Design review of an antibody Fv against a Bacillota addiction module antitoxin

The binder covered a mixed surface on its target, an addiction module antitoxin from Bacillota. Helices on one side presented hydrophobic residues beside a row of lysines, an exposed strand offered backbone hydrogen bonding, and the remainder carried several acidic side chains. Every structure and binding effect described here came from computation, and none was measured.

Target sequence, possibly one domain of the protein: MKMKYRIEYEKSCVKYLKKLDKNTQIRIINAINQLPFGDIKRLQGSTEDYRLRVGQYRVIFSRYEEELLVKIIQISPRGQIYK

Starting Fv: VH: EVQLVESGGGLVQPGGSLRLSCAASGFSFRLREMNWVRQAPGKGLEWVGEIKTKRNSYTTHYAESVKGRFTISRDDSKNSLYLQMNSLKTEDTAVYYCARAHEYRIGNPGTPDSAVPWGQGTTVTVSS VL: DIVMTQTPLSLSVTPGQPASISCKSSQSLELLGGLTLLNWVLQKPGQSPQRLIYEASKRASGVPDRFSGSGSGTDFTLKISRVEAEDVGVYYCMQDEDLYTFGQGTKLEIK

This is the structural model for those sequences.
Amino acid sequence: MKMKYRIEYEKSCVKYLKKLDKNTQIRIINAINQLPFGDIKRLQGSTEDYRLRVGQYRVIFSRYEEELLVKIIQISPRGQIYK
Amino acid sequence: EVQLVESGGGLVQPGGSLRLSCAASGFSFRLREMNWVRQAPGKGLEWVGEIKTKRNSYTTHYAESVKGRFTISRDDSKNSLYLQMNSLKTEDTAVYYCARAHEYRIGNPGTPDSAVPWGQGTTVTVSS
Amino acid sequence: DIVMTQTPLSLSVTPGQPASISCKSSQSLELLGGLTLLNWVLQKPGQSPQRLIYEASKRASGVPDRFSGSGSGTDFTLKISRVEAEDVGVYYCMQDEDLYTFGQGTKLEIK
């Protein structure tokens, strides 16, 4: 049986999203809302943290199994490409 | 049932120190940002400061009126939030409340979240 | 900082009549997906604050349906369709999008 996880955002992610143009906001939010589908990798050295790629952005999120919670903890440009 | 219970208030002289506590129950405290809010007698509500989660290295932010004198901390193993108040002034006289930060959910389906109540508060009186 | 401005600051209402309180923010509180981090809080005499409305329009648990919140962007309204004696107190709007900031409060009295 699949259990539906709540998706919550860190405040810093909400502030970051507000600075982006509307089309980019929509694309990132829609990709997040489709978790666990998408271009996902577990972060090295972590059991709870994952990276979702959305175009030129990456989204770091944590999964908390006991709480049935996904927490969006960072949204940023892909650093090595856009520095 | 979500509960927040503040304690540690009392009478203290100007220049003194006091440590407030907030006991939380009914939610995953370790995953929530927490705030202190105060209300001076006969006045409106004033935000004091916030503390983030372990994931964000427990970063804190403060209102300008208390910066450098107040320190917010938390102990996730005890579901407890703290406010260390140093160099107290008479204008710090207030009822102090702890409050849980609102969850940020954007455009997703899922179980609705409920509002979190405020605690009963604890009274700090700073006078000679 | 986001400044919250309430009007009126005082309101005297005959029991059974409606009441309306306005709150304006210095910048938009709306995010994509309709999320609006605007709250209404009531402090009854001698009591701690209690949340009435969250996310601009959602009633907190146990709040009677005579309370409703509306608005978006920078303009928000709390309405009480039929004021009762137990509704006396000070009403605050507050935002929790960027730290907490509170309106000045609106004192509601029964005449």

HC and LC mark the binder's heavy and light chains, and residues without either label belong to the target. Numbering runs sequentially along each chain and follows no antibody scheme.

In the starting model, CDR-H1 lay against Tyr64 and Glu67, and CDR-H2 reached Glu10, Asp49 and Ile73. CDR-H3 paired with the backbone of Tyr9, while the light chain covered the helices. Each mutant was built on and compared with the reference, the best design up to that point.

Mutant 1. Changing HC asparagine 56 to histidine left predicted affinity about the same. Histidine preserved the hydrogen bond to Glu10 and added packing against it. Elsewhere, HC Arg32 lost its salt bridge to Glu8 but also left the like charges of Arg6 and Lys71, changes that may have offset each other. The edit was not kept.

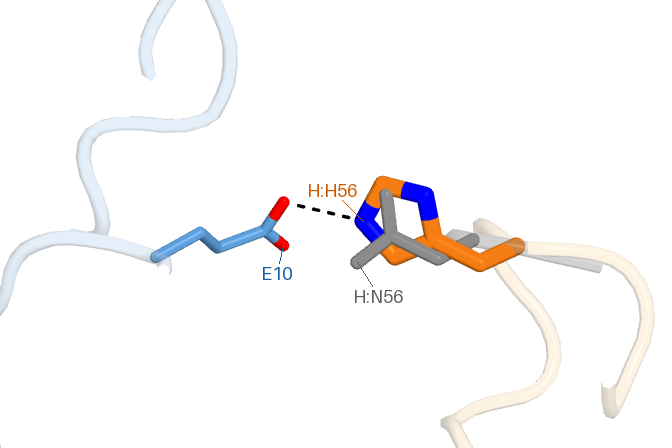
HC asparagine 56 to histidine beside Glu10, with the old side chain gray, the new one orange and the target residue blue. Throughout, dashed lines are the polar contacts of just the one model drawn; the text counts only contacts that most of the models share.

Mutant 2. With LC leucine 32 changed to phenylalanine, predicted affinity hardly moved. Leucine had rested on Gln25, Ile26 and Ile29, and the ring touched only Gln25 and Ile29. The extra bulk apparently found no further surface to use, and the starting design remained the reference.

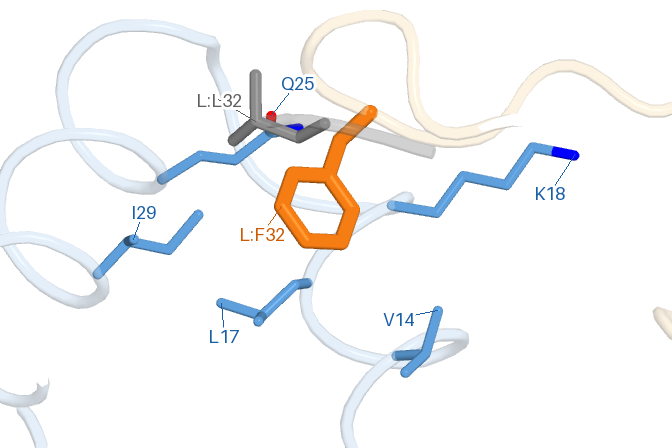
LC leucine 32 to phenylalanine near Gln25 and Ile29, with the old binder overlaid on the new pose.

Mutant 3. LC leucine 31 to tyrosine made no appreciable difference to predicted affinity. Both side chains lay against Val14 and Lys18, and the new hydroxyl gained no hydrogen bond to the target. HC Glu33 was no longer close to Glu10, with no evident net benefit. The edit was dropped.

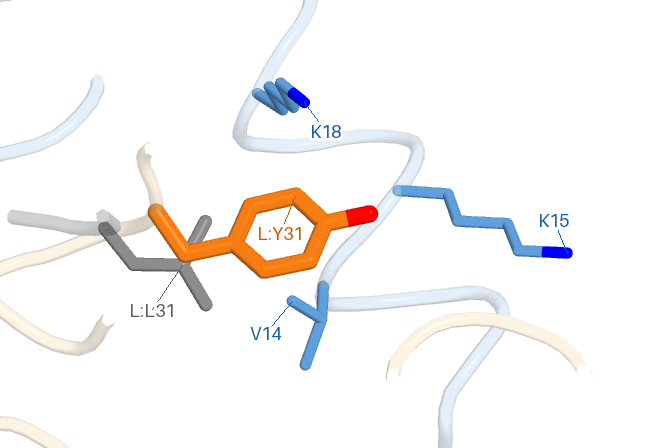
LC leucine 31 to tyrosine beside Val14, Lys15 and Lys18.

Mutant 4. LC leucine 31 to methionine and LC leucine 32 to valine together gave higher predicted affinity. Methionine kept Val14 but gave up Lys18, and valine kept Gln25 and Ile29 but gave up Ile26. The added contacts were on the other chain: HC Arg55 hydrogen-bonded to Ser62, HC Arg105 leaned on Arg6, and the HC Ile106 backbone bonded to Asn33. A flexible side chain next to a smaller one may have let the Fv settle differently, though neither edit was tested alone. Both were carried forward.

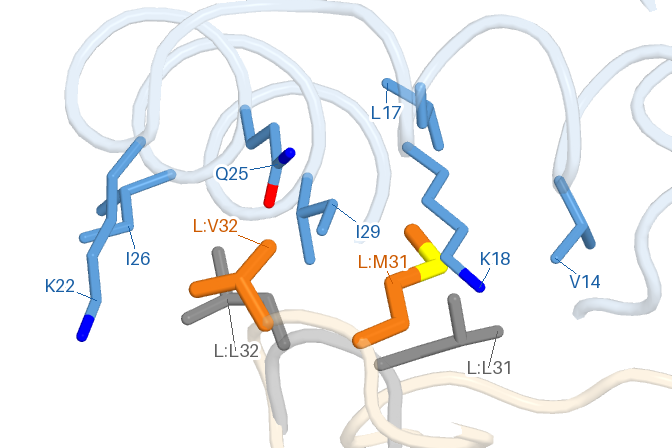
LC leucine 31 to methionine and LC leucine 32 to valine among Val14, Lys18, Gln25, Ile26 and Ile29.

Mutant 5. After HC glutamate 33 to asparagine, HC asparagine 56 to histidine and LC glutamate 97 to tyrosine, predicted affinity was lower. HC Asn33 removed a negative charge near Glu10 but made no stable contact, while HC His56 kept the Glu10 hydrogen bond and added packing. LC Tyr97 exchanged a salt bridge with Lys18 for a hydrogen bond and gained a backbone bond to Lys11. HC Tyr104 lost Val14, and HC Arg105 lost Arg6. That looser CDR-H3 packing may have contributed, but no single edit could be blamed, and the reference stood.

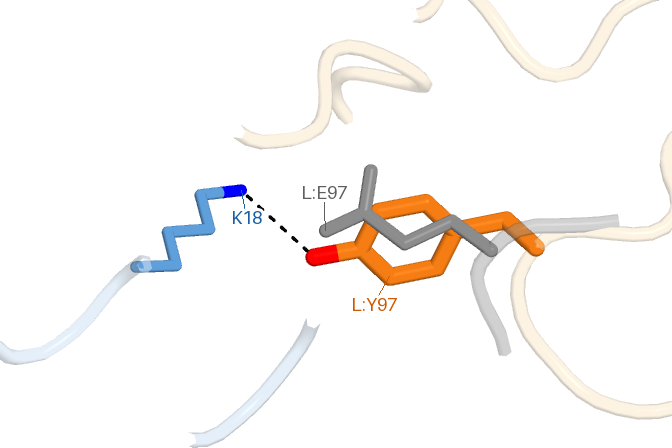
LC glutamate 97 to tyrosine beside Lys18.

Mutant 6. Pairing HC serine 28 to aspartate with HC leucine 31 to tyrosine made predicted affinity much lower. Serine had hydrogen-bonded to Glu67, whereas aspartate faced it with a like charge. Tyrosine kept Tyr64 and gained a backbone bond to Lys71, but lost Glu67. The salt bridges from HC Arg30 to Glu67 and HC Arg32 to Glu8 also disappeared. Repulsion, the larger ring or both may have unsettled CDR-H1. Neither edit was kept.

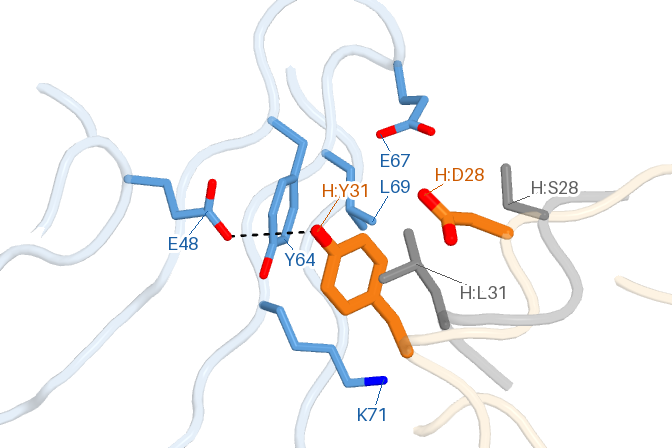
HC serine 28 to aspartate and HC leucine 31 to tyrosine near Tyr64, Glu67 and Lys71.

Mutant 7. HC arginine 30 to serine, made with HC threonine 111 to valine, left predicted affinity essentially level. Serine did not replace the arginine's salt bridge to Glu67, and valine, like threonine, only grazed Arg6. HC Arg105 also lost its packing on Arg6. The salt bridge seemed dispensable here, as exposed ion pairs often are, unless valine compensated. The reference was unchanged.

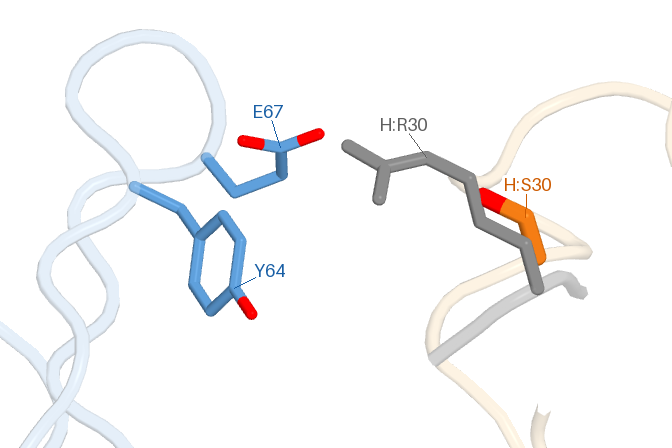
HC arginine 30 to serine near Tyr64 and Glu67.

Mutant 8. The edits were HC serine 28 to aspartate, HC glutamate 103 to aspartate and LC aspartate 98 to glutamate, and predicted affinity was far lower. HC Asp28 lost the serine's hold on Glu67. HC Asp103 stayed near the like charge of Glu8 while gaining a salt bridge to Lys71. LC Glu98 retained the charge but lost the bridge to Lys15, suggesting that length mattered there, and HC Arg32 lost its bridge to Glu8. These costs could not be separated, and all three edits were discarded.

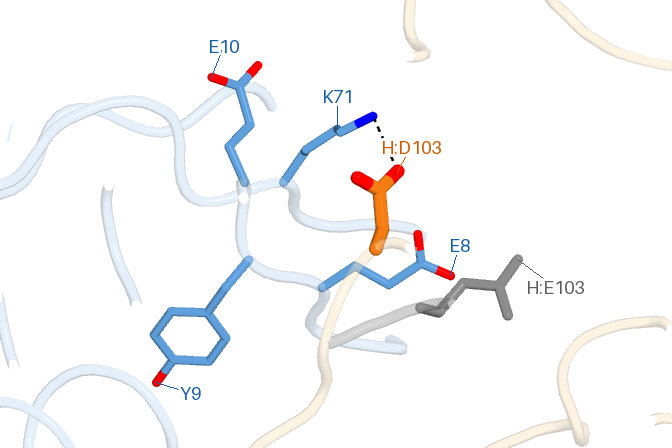
HC glutamate 103 to aspartate among Glu8, Tyr9, Glu10 and Lys71.

Mutant 9. Combining HC serine 28 to glutamate, HC arginine 32 to serine and LC glutamate 30 to arginine gave much lower predicted affinity. HC Glu28 put a negative charge against Glu67 in place of a hydrogen bond. HC Ser32 lacked the arginine's bridge to Glu8, and LC position 30 only brushed Lys18 before and after. HC Arg30 switched from Glu67 to Glu48. All three mutants with an acid at HC position 28 had fared badly, which suggested a mismatch with Glu67, although each had other edits and also lost the HC Arg32 bridge. Nothing was carried forward.

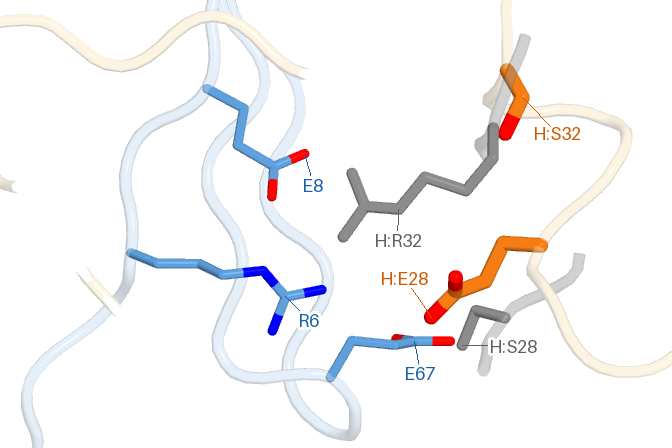
HC serine 28 to glutamate and HC arginine 32 to serine with Arg6, Glu8 and Glu67.

Mutant 10. With HC glutamate 33 to asparagine, HC arginine 55 to proline and LC glutamate 97 to tyrosine, predicted affinity was higher. HC Asn33 turned a like-charge contact with Glu10 into a hydrogen bond. Proline kept the packing on Ile73 while giving up salt bridges to Glu48 and Asp49 and the bond to Ser62, and HC Arg30 moved from Glu67 to Glu48 and Tyr64. LC Tyr97 replaced the Lys18 salt bridge with a hydrogen bond and added a backbone bond to Lys15. Mutant 5 had shared two of these edits, so the difference lay in adding proline, which may have stiffened CDR-H2, in keeping HC Asn56, or in both. All three edits entered the reference.

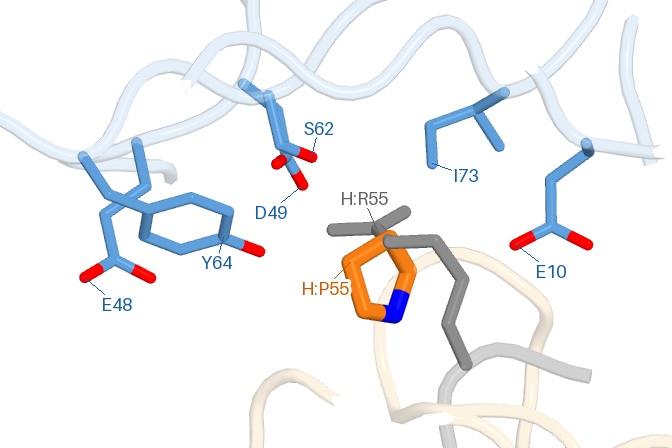
HC arginine 55 to proline near Glu48, Asp49, Ser62 and Ile73.

Mutant 11. HC asparagine 56 to histidine, made alone on this reference, gave far lower predicted affinity. Both residues touched Glu10 and Ile73, and histidine added a hydrogen bond to the Ile73 backbone, so the contacts did not explain the loss. Since the same edit had been neutral in mutant 1, its effect seemed to depend on its surroundings, perhaps the adjacent HC Pro55. Asparagine stayed.

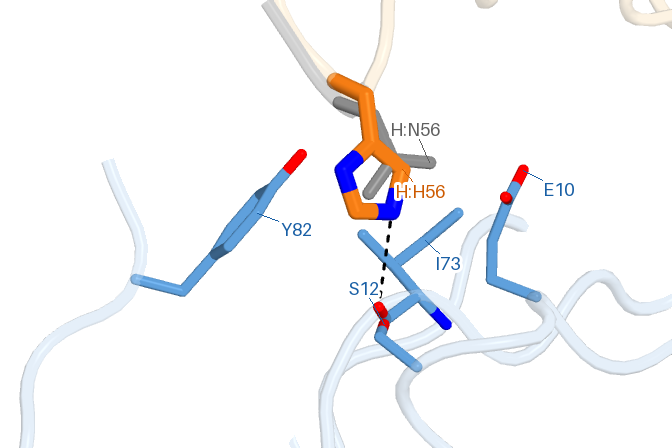
HC asparagine 56 to histidine among Glu10, Ser12, Ile73 and Tyr82.

Mutant 12. This mutant carried HC asparagine 56 to isoleucine, HC tyrosine 104 to arginine and HC isoleucine 106 to valine, and its predicted affinity was much lower. HC Ile56 and HC Val106 kept their predecessors' packing partners, though the backbone bond to Asn33 shifted from HC position 106 to HC Gly107. HC Arg104 preserved the backbone pairing with Tyr9 but lost the packing against it and brought a positive charge close to Lys11. That was a plausible cause, though not an isolated one. The edits were set aside.

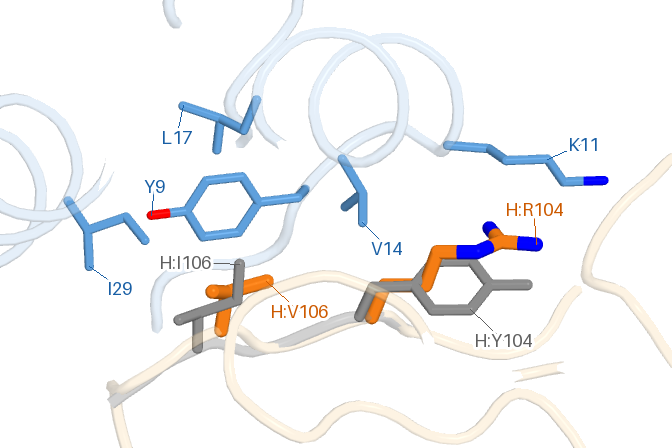
HC tyrosine 104 to arginine and HC isoleucine 106 to valine near Tyr9, Lys11 and Ile29.

Mutant 13. LC leucine 99 to glycine lowered predicted affinity. Leucine had made a backbone hydrogen bond to Lys11, and glycine scarcely reached that residue. Glycine offers the same backbone groups, so the leucine side chain probably helped hold the loop in position. Leucine was retained.

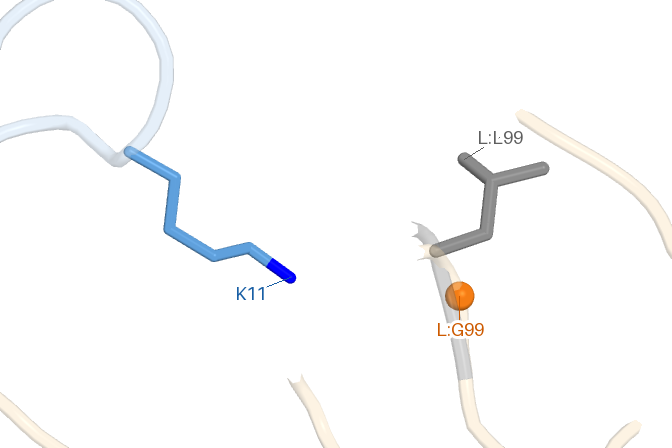
LC leucine 99 to glycine beside Lys11.

Mutant 14. When HC arginine 105 to leucine accompanied LC leucine 99 to phenylalanine, predicted affinity came out lower. HC Leu105 removed a like charge near Arg6 and lay against both Arg6 and Glu8, while HC Glu103 gained a salt bridge to Arg6. However, CDR-H3 lost hydrogen bonds to Asn33 and Ile7, and LC Phe99 lost the backbone bond to Lys11, as glycine had. That bond may need a side chain of about leucine's size, although either edit could have caused the decline. Neither was kept.

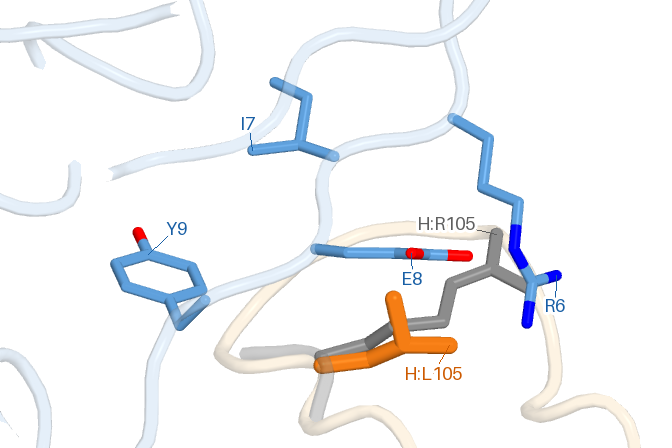
HC arginine 105 to leucine alongside Arg6, Ile7, Glu8 and Tyr9.

Mutant 15. HC leucine 31 to isoleucine produced higher predicted affinity. Isoleucine kept Tyr64, Glu67 and the backbone bond to Lys71, and gave up Leu69. Nearby, HC Ser28 regained packing on Glu67 and HC Arg32 bridged to Glu8, while also nearing Arg6. CDR-H3 lost hydrogen bonds to Asn33 and Ile7. Branching closer to the backbone may have seated CDR-H1 well enough to outweigh those losses. This mutant became the reference.

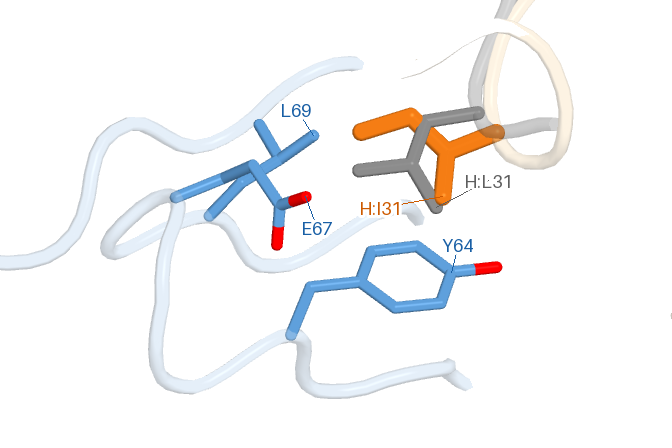
HC leucine 31 to isoleucine near Tyr64, Glu67 and Leu69.

Mutant 16. Changing HC arginine 105 to lysine left predicted affinity about where it was. Arginine had bridged to Glu8 while lying close to Arg6, and lysine simply rested on Glu8. Losing an attraction and a repulsion together may have balanced out. The edit was not adopted.

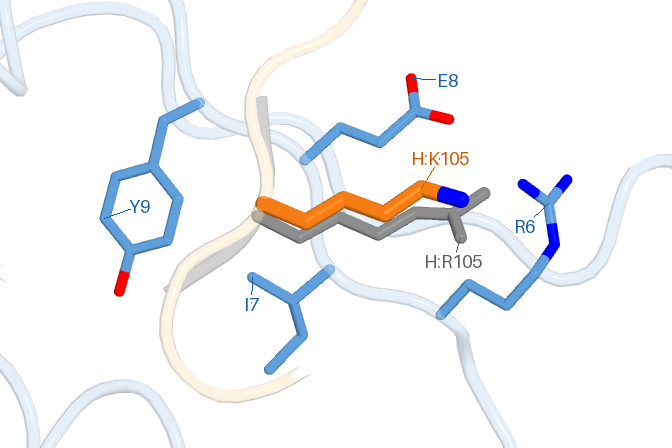
HC arginine 105 to lysine alongside Arg6, Ile7, Glu8 and Tyr9.

Mutant 15 was the best design overall, with much higher predicted affinity than the start and a confidently modelled interface. Its new residues were HC Ile31, HC Asn33, HC Pro55, LC Met31, LC Val32 and LC Tyr97.

Final Fv: VH: EVQLVESGGGLVQPGGSLRLSCAASGFSFRIRNMNWVRQAPGKGLEWVGEIKTKPNSYTTHYAESVKGRFTISRDDSKNSLYLQMNSLKTEDTAVYYCARAHEYRIGNPGTPDSAVPWGQGTTVTVSS VL: DIVMTQTPLSLSVTPGQPASISCKSSQSLEMVGGLTLLNWVLQKPGQSPQRLIYEASKRASGVPDRFSGSGSGTDFTLKISRVEAEDVGVYYCMQDYDLYTFGQGTKLEIK

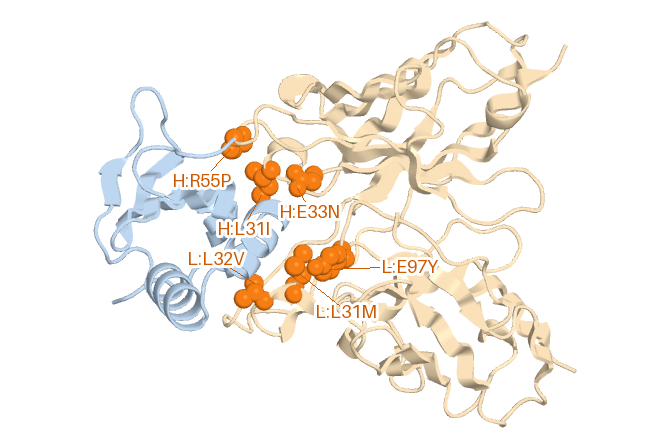
The final complex, with the target pale blue, the binder pale orange and side chains that differ from the start as orange spheres.

Along the exposed strand, the predictions favored designs with aromatic HC Tyr104 paired to Tyr9 and hydrophobic HC Ile106 against Tyr9 and Ile29. They met the target's acids with small neutral hydrogen-bonding residues, HC Ser28 at Glu67 and HC Asn33 at Glu10, and with positive ones, HC Arg32 at Glu8 and HC Lys52 at Glu10. HC Pro55 covered Ile73. On the helices they favored nonaromatic hydrophobic LC Met31 and LC Val32 around Val14, with LC Tyr97 and LC Asp98 engaging Lys18 and Lys15. The preferences for HC Ile31, HC Asn56 and LC Leu99 rested on single edits, while the others were inferred from combinations or contacts. The predictions argued against an acid at HC position 28, arginine at HC position 104, histidine following HC Pro55, and glycine or possibly phenylalanine at LC position 99.